# Editing a nanobody against a Dopa 4,5-dioxygenase family protein

The surface this nanobody covers is a patchwork of strands, loops and a little helix on a Dopa 4,5-dioxygenase family protein from Bacteriovoracales. It takes in the target's N-terminal stretch, a loop bearing tryptophan and histidines, and a segment rich in aspartate. All structures and binding outcomes here come from computer prediction, and none has been measured in an experiment.

Target sequence: MNITVLDYHVHLYYDENSIEFAKDLAHRCKEKFPIEIWHFHEKFVGPHPMWSVQLSVQTADFGRVFEWITLNHKHLIVFTHPNTGDDLLDHTDHAIWLGKSLDLNIDIFKKA

Starting nanobody: QVQLQESGGGLVQAGGSLRLSCAASGRTSGIVRMGWYRQAPGKERELVATILPSGRAAYADSVRGRFTIARDNAKNTVYLQMNSLNPEDTAVYYCNAKVYDEEDEDFIDYWGQGTQVTVSS

Computed backbone of the complex, before any changes:
């Protein structure tokens, strides 16, 4: 399959005890790389089974950004996927987990 | 709320071309991705092409090299130029916009009503 990756989405998962670490990690990442930090959710959104923030990473920067996150995420669970336009595959076959994997609510992608 | 209006579908002979348009209206500032998907009778809806506000595009393997997606930021409109059409391209083509809603803090998919493309042999 010759699908171009539009960008990568890196989701940092956290709870009330780790949200400050997640904020610090995201901002340190943005100081080093031209990522986009989205909203720090304190509720479950989309397919995510924990509170989370999305970092949007351009394809050209992904290797360096992902290397840095891999070495610095410590206790956070990190869910990474490409953005191809096929949301179901991006959240299943294309998923990358750091720490451990979680069950995503992928049923939201199976309707139409 | 975002409304999507497709146009440009129709009947065309194999080898021909069509250009689909999708105009987005309403609260369009939150659009993070637009694209075209298609559904043939008895099949599931499948990705055709997507595009970011930056202009970066992605294509399904089956249409790569024949279809081109483009956008006009001023008109909030995306286009799908479909060349070298074959009967297997026959489907209802749906425009999609994925929107981040800051009030609900969530992503919402909006879909058009669809436009029929029929390619005769």

Residues are numbered sequentially along each chain, not by an antibody scheme. Edits are always in the binder, and each variant is compared with the baseline, the best design up to that point.

## Asp106Gly

What happens if Asp106 in CDR3 loses its side chain?

Prediction: Binding is diminished. Asp106 only grazes the target's Val45 and Gly46, yet with glycine the model cannot place the binder reliably. So light a contact hardly explains this; glycine may make the loop too flexible.

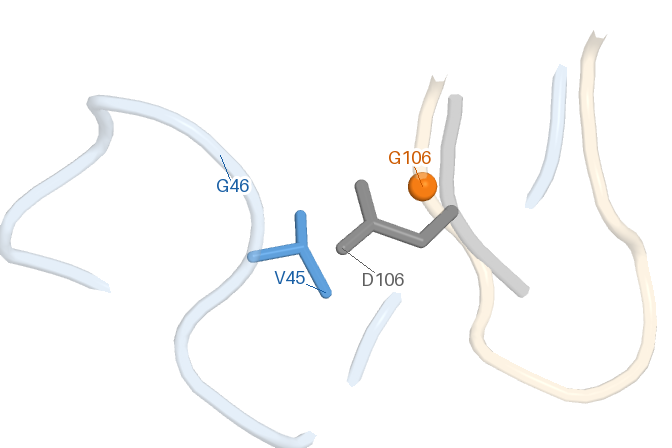
Asp106Gly beside the target's Val45 and Gly46, with the old side chain gray, the new one orange and target residues blue. Here and below, any dashes link polar atoms that lie close in one sampled model; some don't hold up in repeat predictions, and the text doesn't count them.

## Leu52Phe

How does CDR2 take an aromatic ring in place of Leu52?

Prediction: The edit is expected to diminish binding sharply. Leucine rests against the target's Leu6, whereas phenylalanine leaves no dependable binding pose. Both are hydrophobic, so size or shape is the likely difficulty.

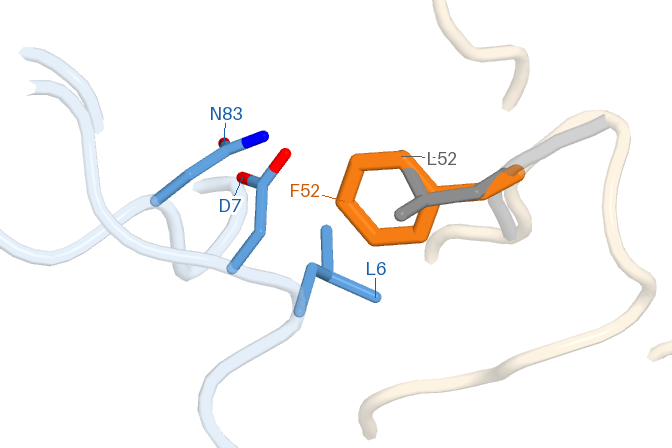
Leu52Phe laid onto the baseline's pose, with the target's Leu6, Asp7 and Asn83.

## Ala58Arg

What follows when Ala58 in CDR2 becomes a long, charged arginine?

Prediction: Binding is greatly diminished. Alanine's methyl group nestles against the target's Thr4 and Leu6, and with arginine the complex becomes uncertain. There is probably little room here for bulk or charge.

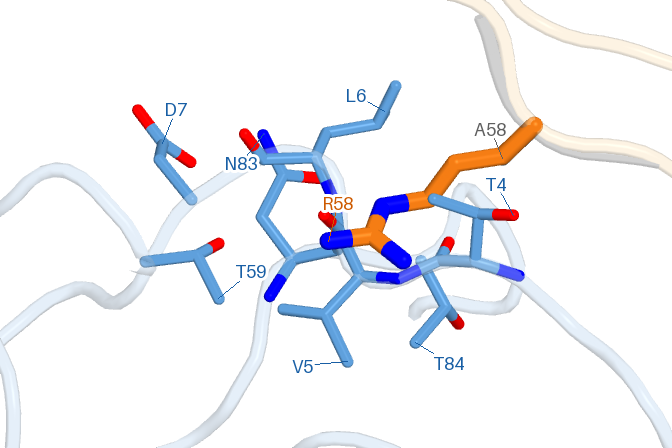
Ala58Arg laid onto the baseline's pose, near target residues including Thr4, Val5 and Leu6.

## Phe107Lys

What does trading Phe107 for lysine do in CDR3?

Prediction: This variant is predicted to boost binding. Phenylalanine lies against the target's Trp38; lysine keeps that contact and adds a hydrogen bond to the target's Gln54. The binder's Glu105 also gains a hydrogen bond to target His41. Lysine plausibly suits the spot because it offers both a hydrocarbon stem and a polar tip. Phe107Lys joins the baseline.

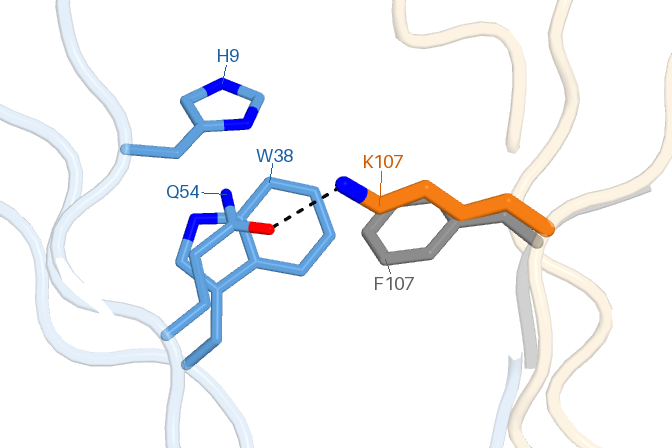
Phe107Lys with the target's His9, Trp38 and Gln54.

## Leu52Trp

What does tryptophan make of position 52 in CDR2?

Prediction: It diminishes binding severely. Leucine's fit against the target's Leu6 gives way to a complex that cannot be modelled with confidence. As with phenylalanine, the ring seems too bulky.

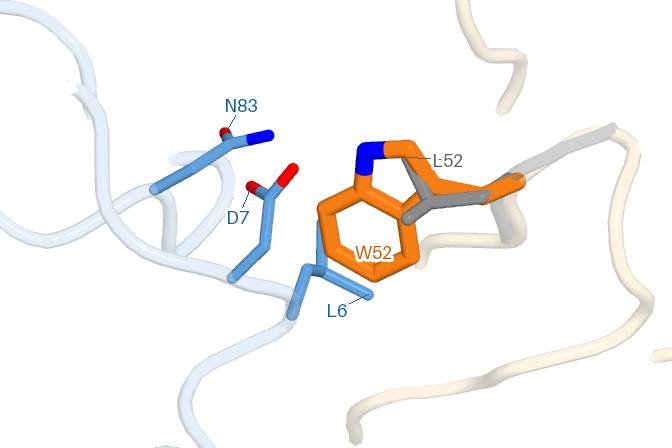
Leu52Trp laid onto the baseline's pose, with the target's Leu6, Asp7 and Asn83.

## Lys107Asp

What if the charge at position 107 in CDR3 is reversed?

Prediction: Expect binding to be much diminished. Lysine reaches the target's Trp38 and Gln54, but aspartate holds no lasting contact. It is probably too short and polar to cover the tryptophan as lysine and phenylalanine do, and it adds negative charge to an already acidic loop.

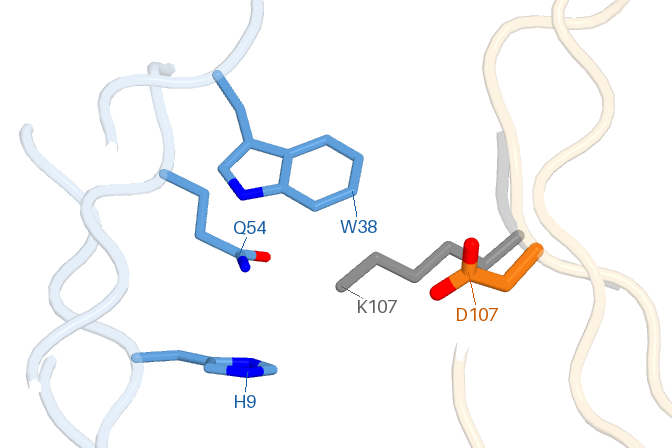
Lys107Asp with the target's His9, Trp38 and Gln54.

## Tyr59Arg

How does arginine compare with Tyr59 in CDR2?

Prediction: Binding is essentially unchanged. Tyrosine brushes the target's Asn2, Ile3 and Thr4, and arginine brushes Asn2 and Ile3. Neither side chain appears to contribute much, and the baseline keeps tyrosine.

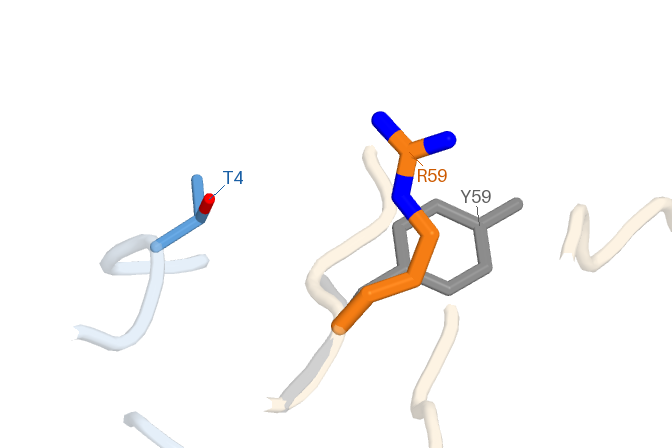
Tyr59Arg beside the target's Thr4.

## Leu52Phe with Lys107 in place

How does Leu52Phe fare on a baseline that carries Lys107?

Prediction: Binding is again strongly diminished. With leucine no longer resting on the target's Leu6, no trustworthy pose emerges. The gain in CDR3 evidently does not offset a poor fit in CDR2.

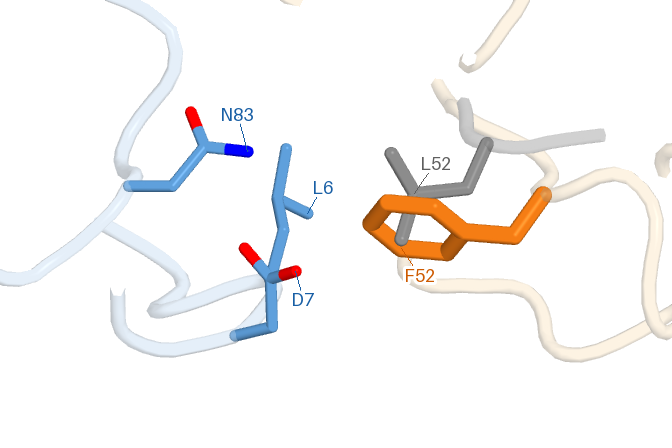
Leu52Phe with the target's Leu6, Asp7 and Asn83.

## Arg56Val

What comes of replacing Arg56 in CDR2 with a small, branched valine?

Prediction: The modelled result is a boost in binding. Arginine packs against the target's Leu6 and forms hydrogen bonds to target Thr59 and the backbone of Val5 and Leu6. Valine keeps only the packing, while the binder's Leu52 gains contact with target Asp7.

Hydrogen bonds at an exposed surface compete with water, and fixing a flexible arginine in place has a cost. A compact hydrophobic group may therefore serve better beside Leu6. Arg56Val is carried forward.

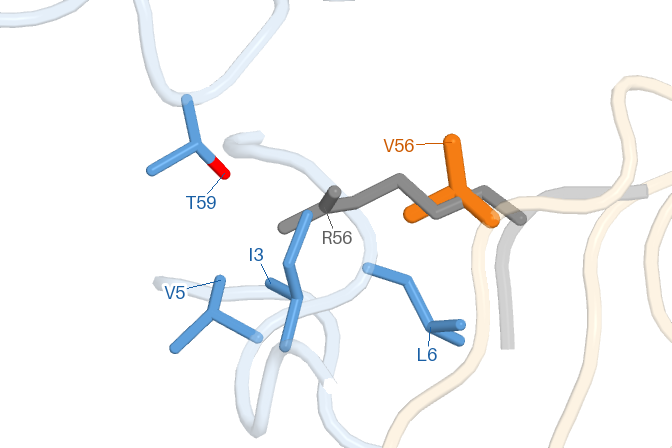
Arg56Val with the target's Ile3, Val5, Leu6 and Thr59.

## Arg33Leu

What does a similar exchange, leucine for Arg33, do in CDR1?

Prediction: Here binding is heavily diminished. On the target, arginine packs against Leu6 and Gly85, hydrogen-bonds to Asn83 and forms a salt bridge with Asp87. Leucine can supply neither polar interaction, which probably explains why the binder has no reliable placement. Unlike Arg56, this arginine has an oppositely charged partner.

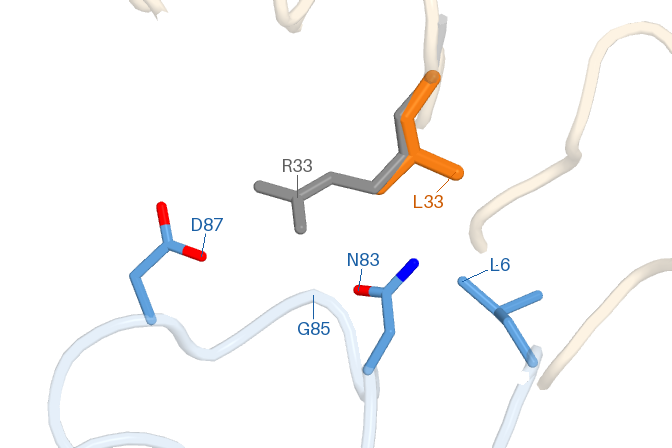
Arg33Leu with the target's Leu6, Asn83, Gly85 and Asp87.

## Tyr100Asn

What is the effect of a small amide in place of Tyr100 in CDR3?

Prediction: Tyr100Asn is predicted to diminish binding substantially. Asparagine still touches the target's Trp38, as tyrosine does, but contacts shift elsewhere. The binder's Tyr37 loses its packing on target Gly85, and its Thr50 and Asp104 lose hydrogen bonds to target Thr84 and Lys43. New contacts from binder Asp61 to target Met1 and Asn2 do not compensate. A broad ring on Trp38 may help seat the whole binder.

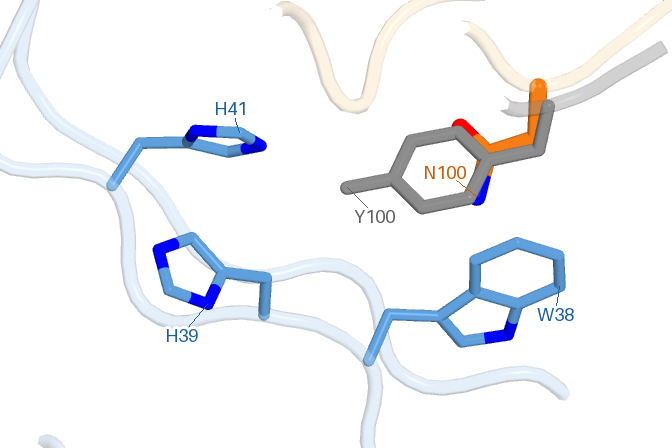
Tyr100Asn with the target's Trp38, His39 and His41.

## Tyr100Phe

And if Tyr100 loses only its hydroxyl group?

Prediction: Binding holds about level. Phenylalanine keeps the contact with the target's Trp38 and also meets His41, while the binder's Asp106 gains a hydrogen bond to the backbone of target Gly46. Taken with the asparagine variant, this suggests that the ring matters and the hydroxyl is dispensable. Tyrosine stays.

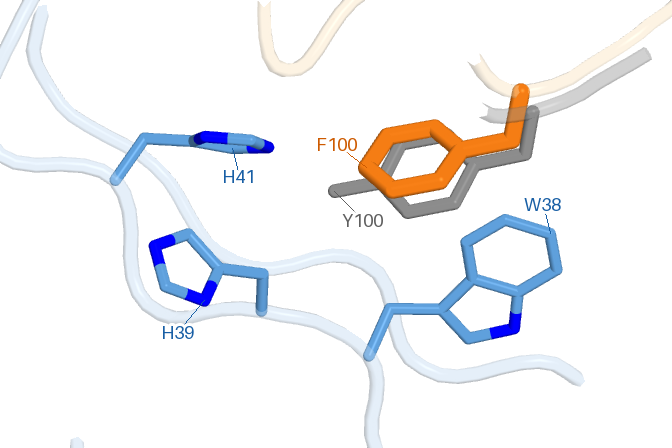
Tyr100Phe with the target's Trp38, His39 and His41.

## Asp106Glu

What difference does one more methylene make to Asp106 in CDR3?

Prediction: It boosts binding. Aspartate only skims the target's Gly46, whereas glutamate packs against Val45 and hydrogen-bonds to the Gly46 backbone. The extra length probably lets the carboxylate reach a backbone NH while its stem rests on the valine. The baseline takes up Asp106Glu.

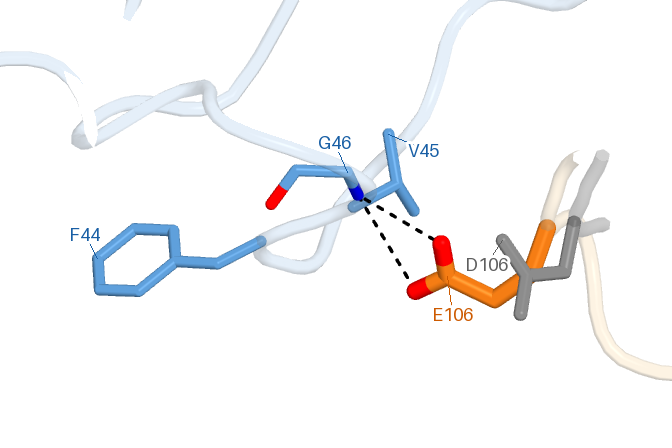
Asp106Glu with the target's Phe44, Val45 and Gly46.

## Tyr59Phe

What does removing the hydroxyl from Tyr59 in CDR2 do?

Prediction: No appreciable change in binding is expected. In the current baseline, Tyr59 hydrogen-bonds through its backbone to the target's Thr4. Phenylalanine instead packs on target Asn2 and makes a backbone-to-backbone bond with Ile3, while the binder's Thr50 loses its bond to target Thr84. Main-chain bonding needs no particular side chain, which may explain the tolerance here. Tyrosine is retained.

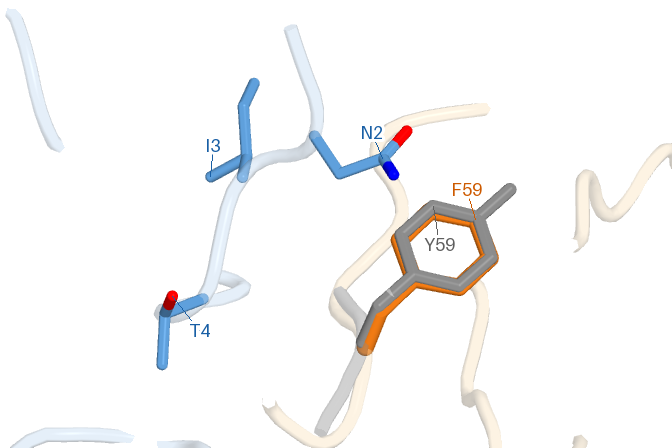
Tyr59Phe with the target's Asn2, Ile3 and Thr4.

## Glu106Arg

How does CDR3 respond to arginine in place of Glu106?

Prediction: Binding is diminished by a wide margin. Glutamate's contacts with the target's Val45 and Gly46 disappear, and arginine finds no stable replacement. The binder's Asp104 also loses its backbone bond to target Lys43. Arginine's tip cannot accept a hydrogen bond from a backbone NH, and its charge may be unwelcome near that lysine.

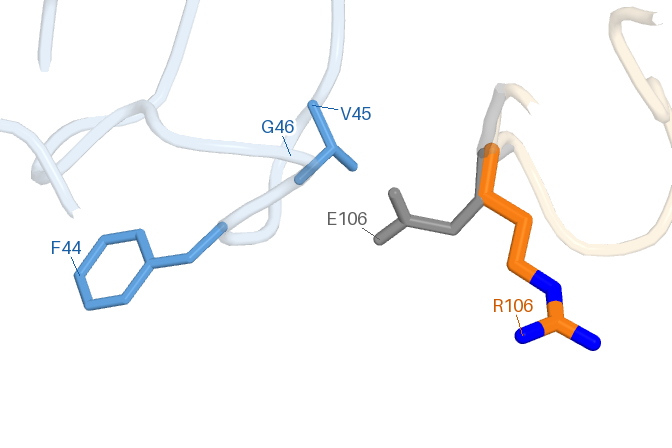
Glu106Arg with the target's Phe44, Val45 and Gly46.

## Glu105Gly

What happens when the neighboring Glu105 becomes glycine?

Prediction: The computed effect is to diminish binding. Glutamate hydrogen-bonds to the target's His41 and packs against His41 and Lys43; glycine merely grazes His41 and Val45. The binder's Tyr100 and Glu102 pick up contacts with target His41 and His39, respectively, but its Glu106 stops packing on target Val45 and its Thr50 loses the bond to target Thr84. Glu105 seems both to grip the target and to steady the loop.

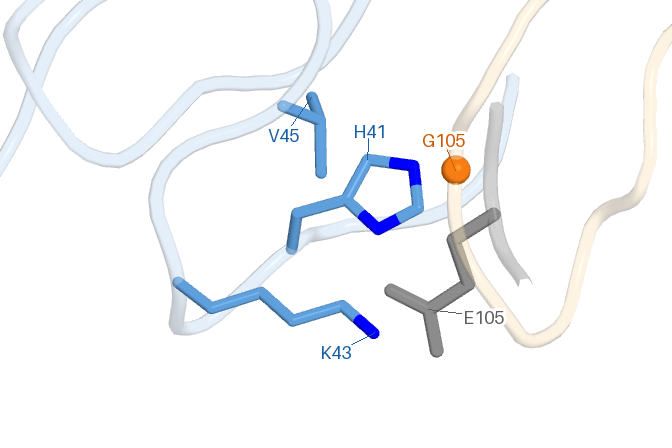
Glu105Gly with the target's His41, Lys43 and Val45.

## Lys98Tyr

What does tyrosine do in place of Lys98 in CDR3?

Prediction: A steep loss follows, with binding much diminished. Lysine forms a salt bridge with the target's Asp87, and tyrosine yields no convincing pose. The missing charge is a likely cause, especially as the binder's own Asp109 lies near Asp87, though the ring's bulk may also contribute.

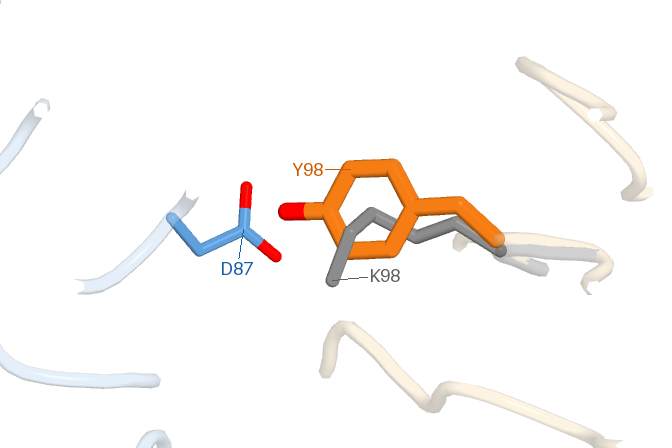
Lys98Tyr laid onto the baseline's pose, with the target's Asp87.

## Leu52Tyr

How does tyrosine, a ring with a polar tip, fare at Leu52 in CDR2?

Prediction: It is predicted to diminish binding drastically. Leucine now fits against the target's Leu6 and Asp7, while tyrosine leaves the binder's placement in doubt. Phenylalanine, tryptophan and tyrosine all behave alike, pointing to a space too tight for a ring.

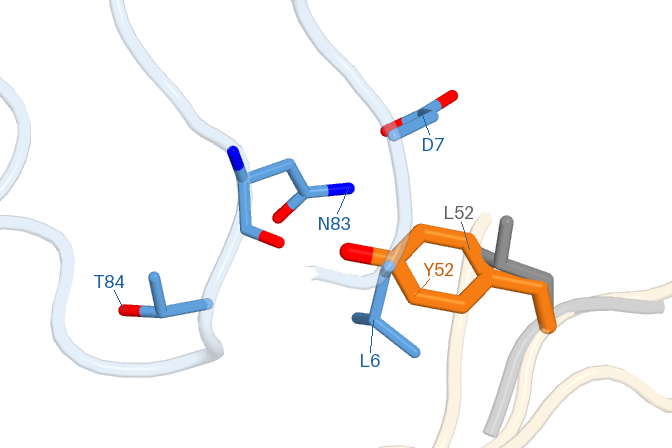
Leu52Tyr laid onto the baseline's pose, with the target's Leu6, Asp7, Asn83 and Thr84.

## Asp104Ala

What is the result of trimming Asp104 in CDR3 to alanine?

Prediction: Binding stays much the same. Aspartate's hydrogen bond to the target's Lys43 comes from its backbone, and alanine only just touches that lysine. Neither the bond nor the carboxylate appears essential. The baseline keeps aspartate.

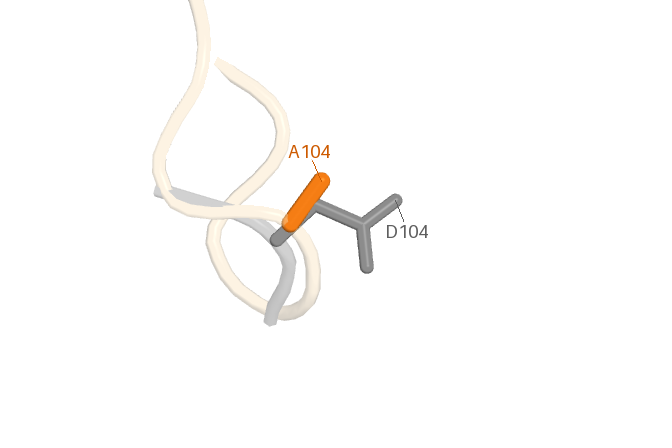
Asp104Ala, with no target residue close enough to be drawn.

## What this target wants from a binder

The best design overall carries Arg56Val/Asp106Glu/Phe107Lys. It is predicted to bind far better than the starting nanobody, with a confidently modelled interface.

Final sequence: QVQLQESGGGLVQAGGSLRLSCAASGRTSGIVRMGWYRQAPGKERELVATILPSGVAAYADSVRGRFTIARDNAKNTVYLQMNSLNPEDTAVYYCNAKVYDEEDEEKIDYWGQGTQVTVSS

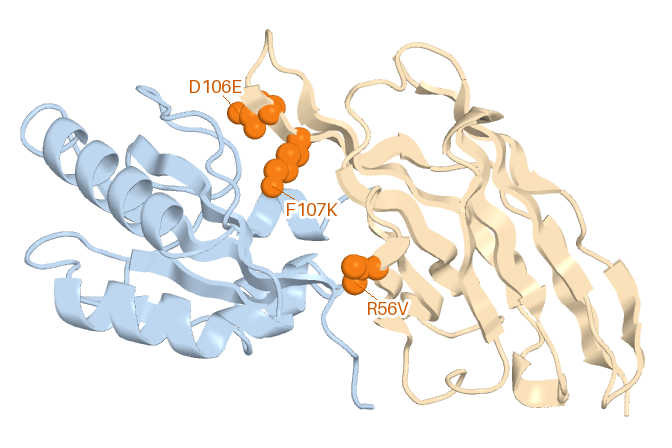
The whole final complex, with the target pale blue, the binder pale orange and the side chains that differ from the start as orange spheres.

Around the target's Leu6, the predictions favor compact, nonpolar binder residues: Leu52, Val56 and Ala58. At the target's Asp87 they favor positive charge, supplied by the binder's Arg33 and Lys98.

The target's Trp38 is best met, in these models, by an aromatic ring at binder position 100 and a lysine at 107 that also reaches target Gln54. Along the target loop from His41 to Gly46, the preference is for glutamates at binder positions 105 and 106. Binder positions 59 and 104 tolerate the substitutions tried.

The predictions argue against rings at 52, arginine at 58 or 106, uncharged replacements at 33 or 98, short polar side chains at 100 or 107, and glycine at 105 or 106.